Q: Which surface of the target, an anti-sigma factor antagonist from Mycobacteriaceae, does this nanobody cover?

A: The site spans two helical stretches, an adjoining loop and part of the N-terminal tail. It mixes hydrophobic side chains with small polar and charged ones. All structures and binding effects here come from a predictive model's assessment of the interface, and none is measured.

Q: The target sequence is: MDQRPPFPIVVGGRNNDCVISQEAIGRVVVVSVAGVLDMLTSPQLEAGIAEALQKGPSAVIIDLTDVNFLASAGMSALLAARDQVGPAIRFAVVADSPATSRPLTLVGLADVIGLHRTVSDARAAVEE

The starting nanobody is: EVQLVESGGGLVQAGGSLRLSCVASGIDVSTHSLAWYRQPPGNERDWVATIVDDVISYADSVKGRFTVSRDNAKNTLYLQMNSLEPEDTATYYCWDFRSEIWGQGTLVTVSS

Both are numbered sequentially, without an antibody numbering scheme. Where does the binder sit at first?

A: The model cannot place it with confidence. This design is the first baseline. Each mutant is made from the current baseline and compared with it.

Q: In the model, do D53Y in the binder's CDR2 and F97V in CDR3 together tighten or loosen the complex?

A: They loosen the modelled complex. One swaps a negative charge for an aromatic ring, and the other shrinks a hydrophobic side chain. Neither design has a reliable pose, so contacts cannot explain the result.

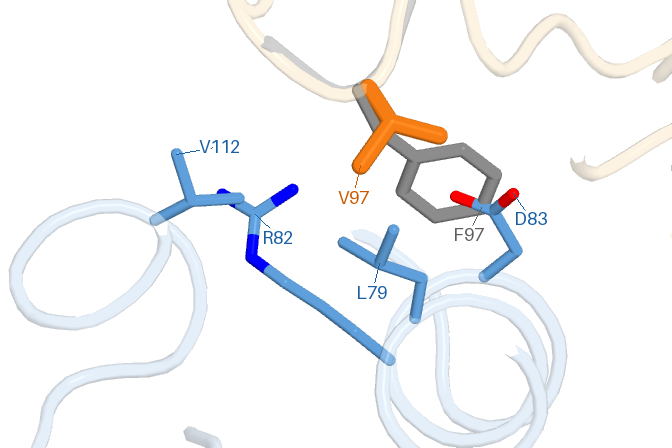
F97V near target L79, R82, D83 and V112, with the old binder laid onto the new pose, the old side chain gray, the new one orange and target residues blue. These views use one predicted model apiece and draw its polar contacts as dashes; the description keeps to bonds found in a majority of the models.

Q: What would you expect V52I, in CDR2, to do to binding strength?

A: Probably weaken it. Isoleucine adds one carbon to valine, but the binder's placement remains uncertain, so no contact can be blamed.

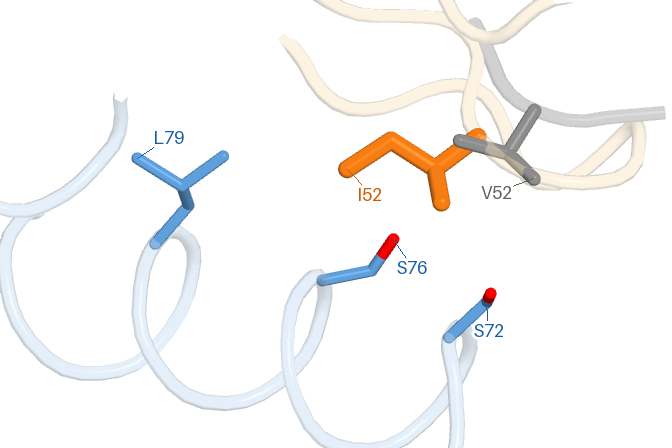
V52I near target S72, S76 and L79, with the old binder laid onto the new pose.

Q: Is W95F, at the base of CDR3, expected to keep, gain or lose binding?

A: It is likely to gain binding, and it becomes the baseline. The binder now adopts a confident pose, although F95 makes no consistent contact with the target. The effect may be indirect, with the smaller ring letting neighbouring binder residues settle against the surface.

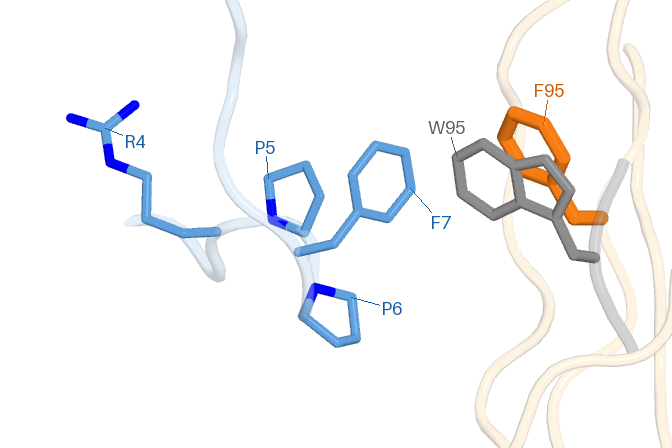
W95F with target R4, P5, P6 and F7.

Q: Does D53E tighten or loosen the modelled complex?

A: It loosens it greatly in the prediction. The binder's D53 forms a salt bridge with target R82, whereas the glutamate mutant has no dependable pose. The charge is the same and the side chain only one carbon longer, which suggests that reach matters as well as charge.

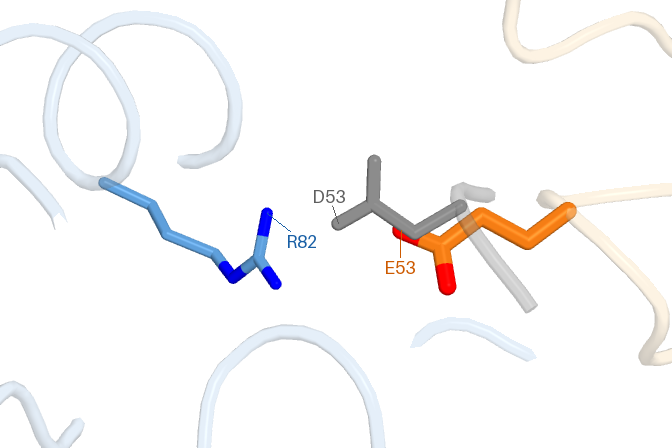
D53E with target R82.

Q: What should S33Y in CDR1 and S57W in CDR2 do to binding together?

A: Probably weaken it. The binder's S33 grazes target L79, while S57 rests against target G108 and hydrogen-bonds to its backbone. With both aromatics, the pose becomes uncertain. Large rings may not fit where serines do, but either substitution could be responsible.

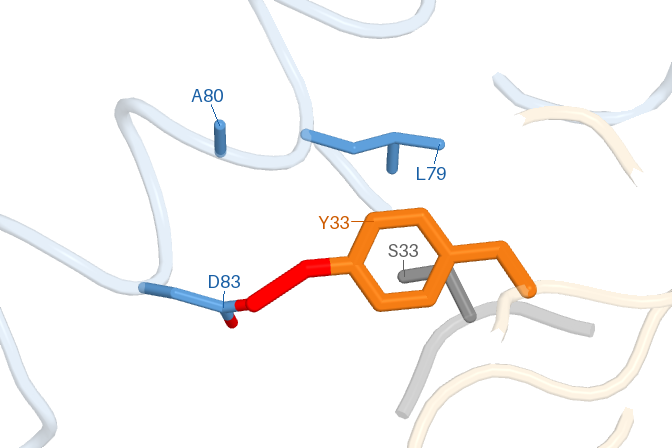
S33Y with target L79, A80 and D83.

Q: On the present baseline, is V52I expected to keep, gain or lose binding?

A: It is likely to lose a great deal. Here the binder's V52 lies against target V112, and isoleucine leaves the model unsure of the pose. Valine may already fill the available space, which would fit the earlier V52I result too.

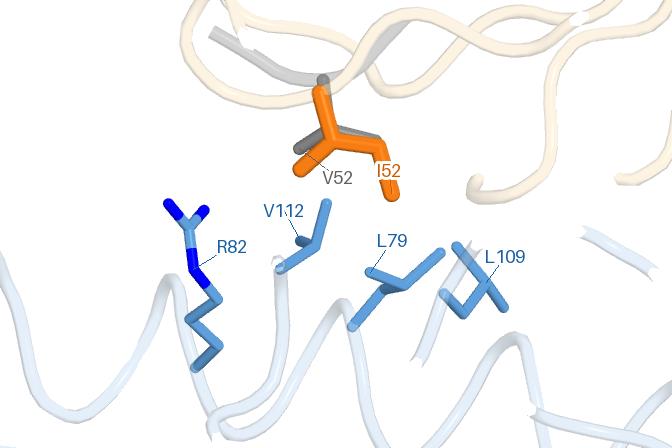
V52I laid onto the earlier design's pose, with target L79, R82, L109 and V112.

Q: Do V55H in CDR2 and E100L in CDR3 tighten or loosen the modelled complex?

A: They are predicted to tighten it, and both enter the baseline. H55 keeps the valine's contact with target V112. E100 touches target A73 and hydrogen-bonds to its backbone, while L100 gives up that bond and nestles against target M39, S72, A73 and S76. Leucine plausibly suits this uncharged patch better than a carboxylate does, though the gain belongs to the pair.

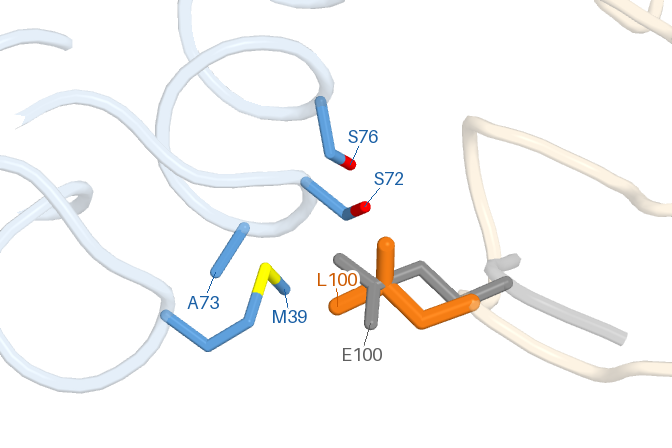
E100L with target M39, S72, A73 and S76.

Q: What would you expect of T50F with D53Y, both in CDR2?

A: Probably much weaker binding. In the baseline, T50 hydrogen-bonds to the backbone of target V107 and D53 pairs with target R82. The mutant cannot be placed reliably. Phenylalanine has no hydroxyl and tyrosine no negative charge, and both add bulk, so either could do the damage.

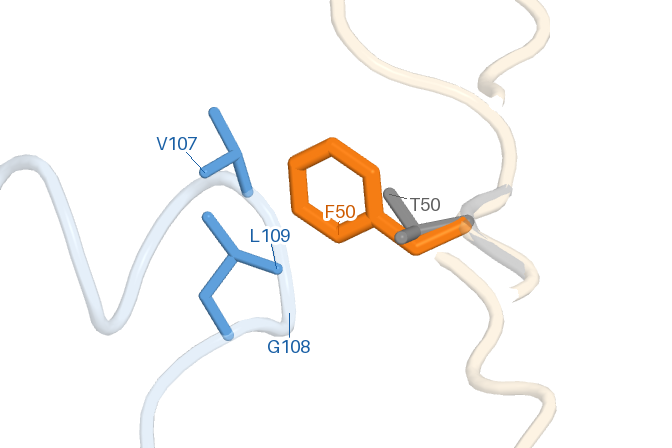
T50F laid onto the earlier design's pose, with target V107, G108 and L109.

Q: Is S33P expected to keep, gain or lose binding?

A: It is likely to gain binding, and the baseline takes on the proline. Where serine only brushes target L79, the proline ring sits against it. That gives the leucine a compact nonpolar partner and may also stiffen CDR1 in a useful shape.

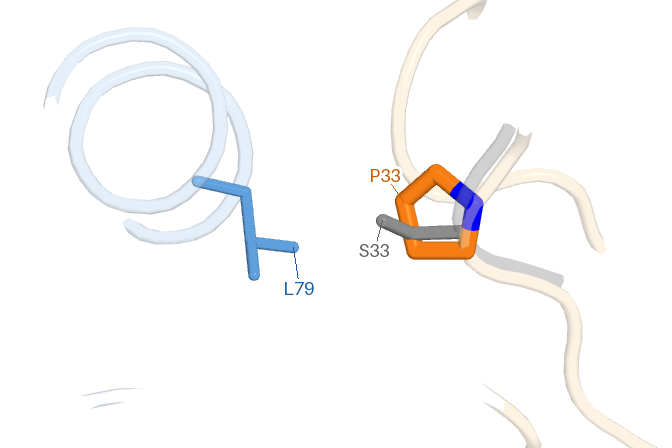
S33P with target L79.

Q: In the model, does D53T tighten or loosen the complex?

A: It loosens the computed complex. The salt bridge to target R82 disappears, and T53 finds no lasting partner. The binder's R98 also loses its backbone hydrogen bond to target S76. A neutral hydroxyl appears to be a poor stand-in for the carboxylate.

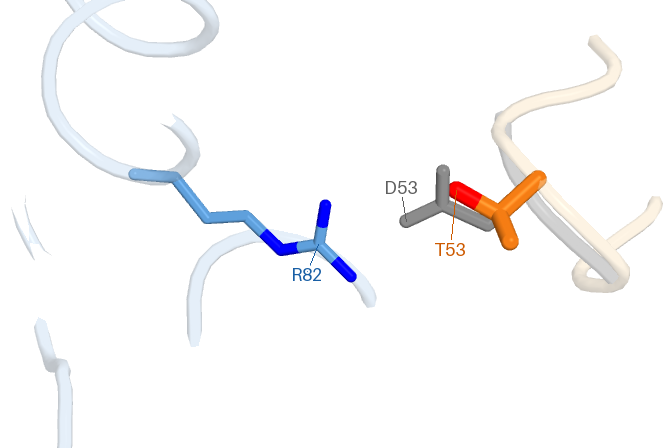
D53T with target R82, the old binder laid onto the new pose.

Q: What would you expect S57N to do to binding strength?

A: Probably strengthen it, so N57 is carried forward. Asparagine keeps the hydrogen bond to the backbone of target G108, packs against that glycine and adds a hydrogen bond to target D111. Its longer amide seems able to serve both partners. The binder's H55 now also touches and hydrogen-bonds to D111, and its R98 meets target L79.

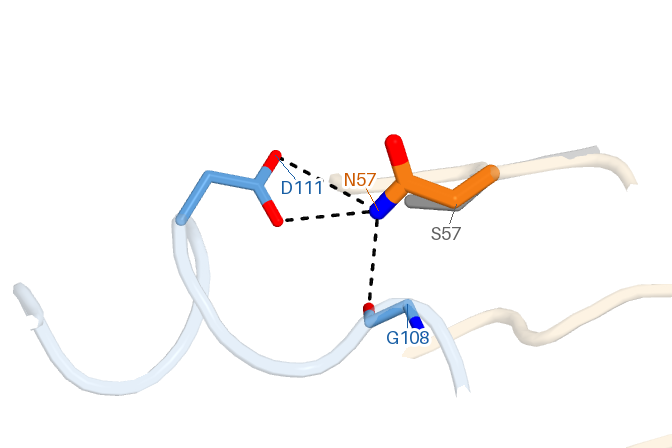
S57N with target G108 and D111.

Q: Is P33V expected to keep, gain or lose binding?

A: It is likely to lose much of it. Valine still contacts target L79, and the binder's F97 picks up target M75, but H55 loses its hold on target D111 and V112. Touching L79 thus seems insufficient. Proline may also help position the neighbouring CDR2 through its shape or rigidity.

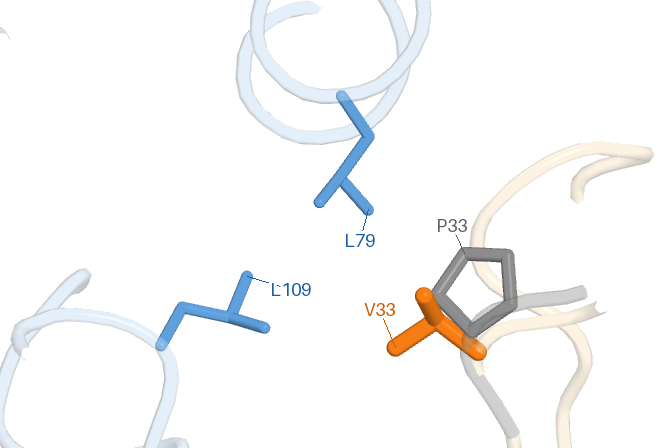
P33V with target L79 and L109.

Q: Do P33L and L100G together tighten or loosen the modelled complex?

A: They are predicted to loosen it sharply. The pose shifts, and L33 meets target L109 instead of L79. G100 merely skims target S72, giving up the leucine's broad contact. The binder's H55 and N57 lose their bonds to target D111, and its D53 approaches the like-charged target D83. New contacts by binder V52 and F95 do not appear to compensate. Both substitutions remove packing and free the backbone, so their effects cannot be separated.

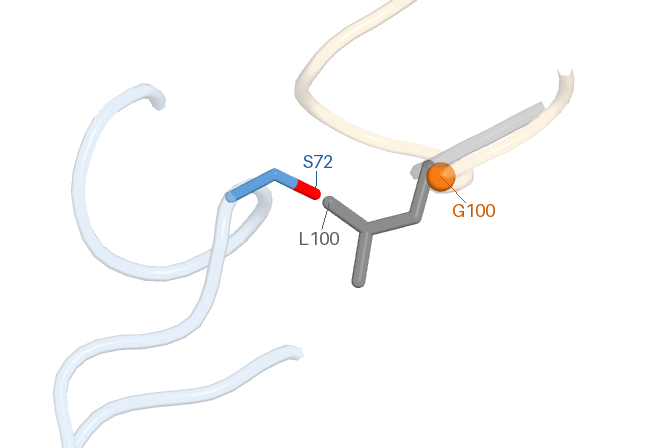
L100G with target S72, the old binder laid onto the new pose.

Q: What should H55S do to binding strength?

A: Probably weaken it greatly. Histidine lies against target D111 and V112 and hydrogen-bonds to D111, whereas serine only just reaches V112. The binder's N57 also loses D111, and its R98 loses target S76 and L79, although F97 gains M75. Serine seems too short to support this edge of the interface.

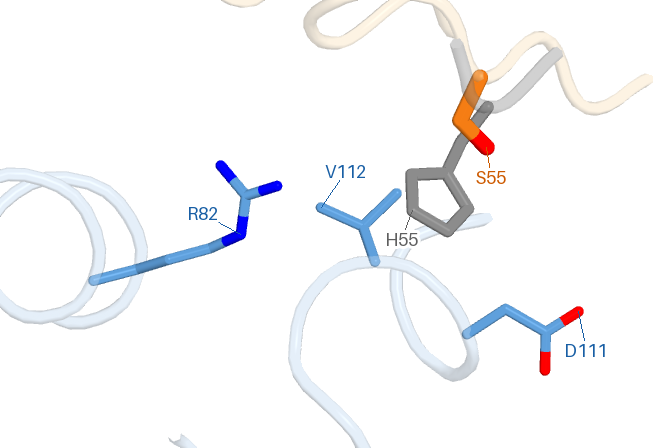
H55S with target R82, D111 and V112.

Q: Is D53Y on its own expected to keep, gain or lose binding?

A: It is likely to lose heavily. Tyrosine hydrogen-bonds to target D83, but the salt bridge to R82 goes, as do the bonds from binder H55 and N57 to target D111. Taken with the glutamate and threonine results, this suggests the position needs a side chain that is both short and acidic.

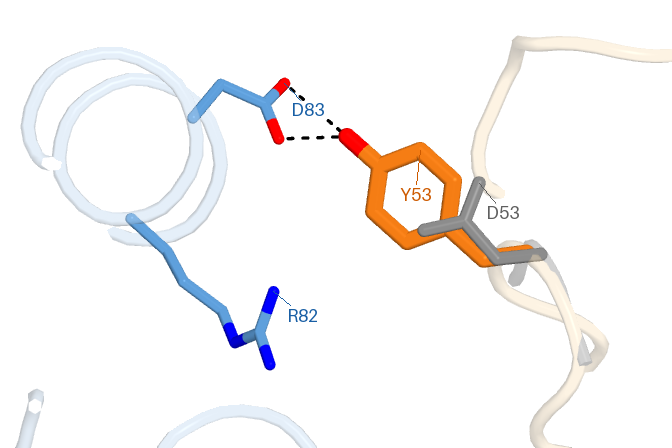
D53Y with target R82 and D83, the old binder laid onto the new pose.

Q: In the model, do T50V and F97W tighten or loosen the complex?

A: They tighten the modelled complex, and both join the baseline. V50 trades threonine's hydrogen bond to the backbone of target V107 for packing against G108. W97 keeps phenylalanine's contacts with target L79, V107 and L109 and its backbone bond to S76, and extends to S72 and M75. The larger ring plausibly fills this mostly hydrophobic surface better, though neither substitution is seen alone.

In the binder's framework, Y37 now touches V107 and bonds to its backbone, while W47 loses that bond and its contact with target L106. There are apparent costs as well: H55 loses its bond to target D111, and D53 sits close to the like charge of target D83.

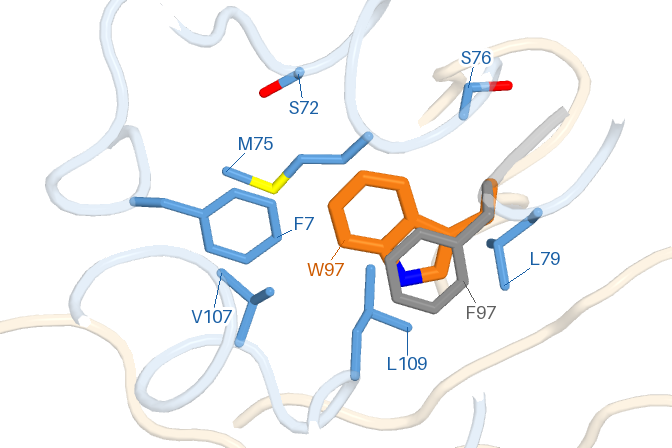
F97W with target F7, S72, M75, S76, L79, V107 and L109, the old binder laid onto the new pose.

Q: What would you expect from F95W with W97F, which exchanges the two CDR3 aromatics?

A: Probably much weaker binding. W95 touches target P6 and S72, where F95 has no stable contact. F97 keeps target M75, L79, L109 and the backbone bond to S76, but loses S72 and V107. The binder's Y37 also loses V107 and its L100 loses S72, despite regained hydrogen bonds from W47 and N57. The large ring seems better placed at 97 than at 95, in line with the earlier W95F result.

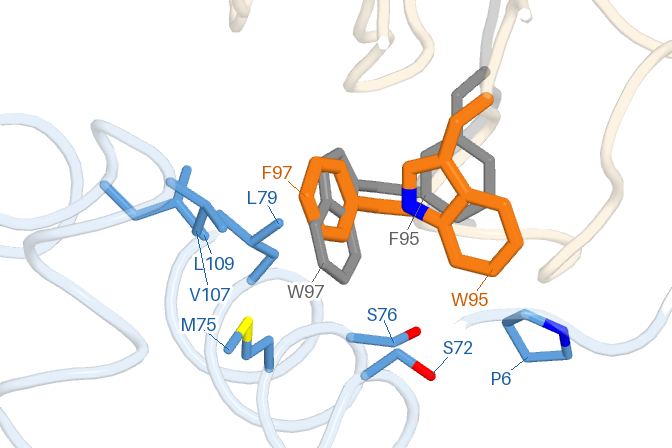
F95W and W97F with target P6, S72, M75, S76, L79, V107 and L109.

Q: Which design comes out best overall?

A: The baseline carrying S33P, T50V, V55H, S57N, W95F, F97W and E100L. It has a confident interface and is predicted to bind far better than the start.

Its sequence is: EVQLVESGGGLVQAGGSLRLSCVASGIDVSTHPLAWYRQPPGNERDWVAVIVDDHINYADSVKGRFTVSRDNAKNTLYLQMNSLEPEDTATYYCFDWRSLIWGQGTLVTVSS

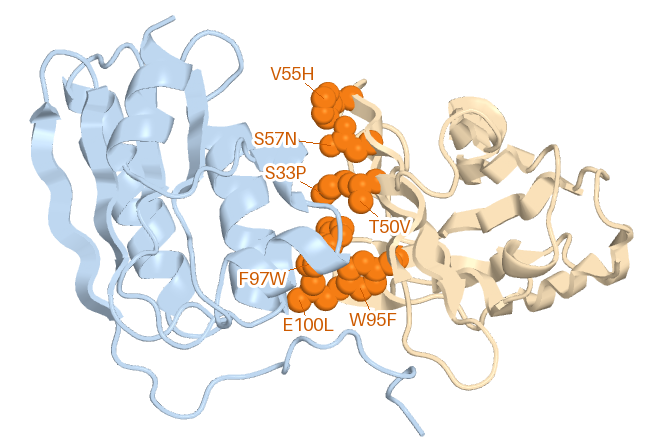
The final complex, with the target pale blue, the binder pale orange and side chains that differ from the start as orange spheres.

Q: What does this target want from a binder?

A: The predictions favor hydrophobic coverage of target M75, L79, V107 and L109 by a large aromatic, here binder W97, with a backbone hydrogen bond to target S76. Around it they favor close-fitting nonpolar binder residues: P33 on L79, V50 on G108, V52 on V112, and L100 on S72 and A73. The binder's short, acidic D53 pairs with target R82.

The framework contributes too. Binder Y37 and W47 cover target V107, while Y37, R45, Y93 and W102 engage the N-terminal tail at R4, P5 and F7. Histidine at binder position 55 is favored over serine, and asparagine over serine at 57, although their bonds to target D111 do not persist in the final model.

The predictions argue against lengthening or neutralizing D53, enlarging V52, shrinking H55, replacing P33 even with valine, and putting tryptophan rather than phenylalanine at 95. Bulky aromatics at 33, 50 and 57, and glycine at 100, also look unfavorable, but that evidence comes only from paired substitutions.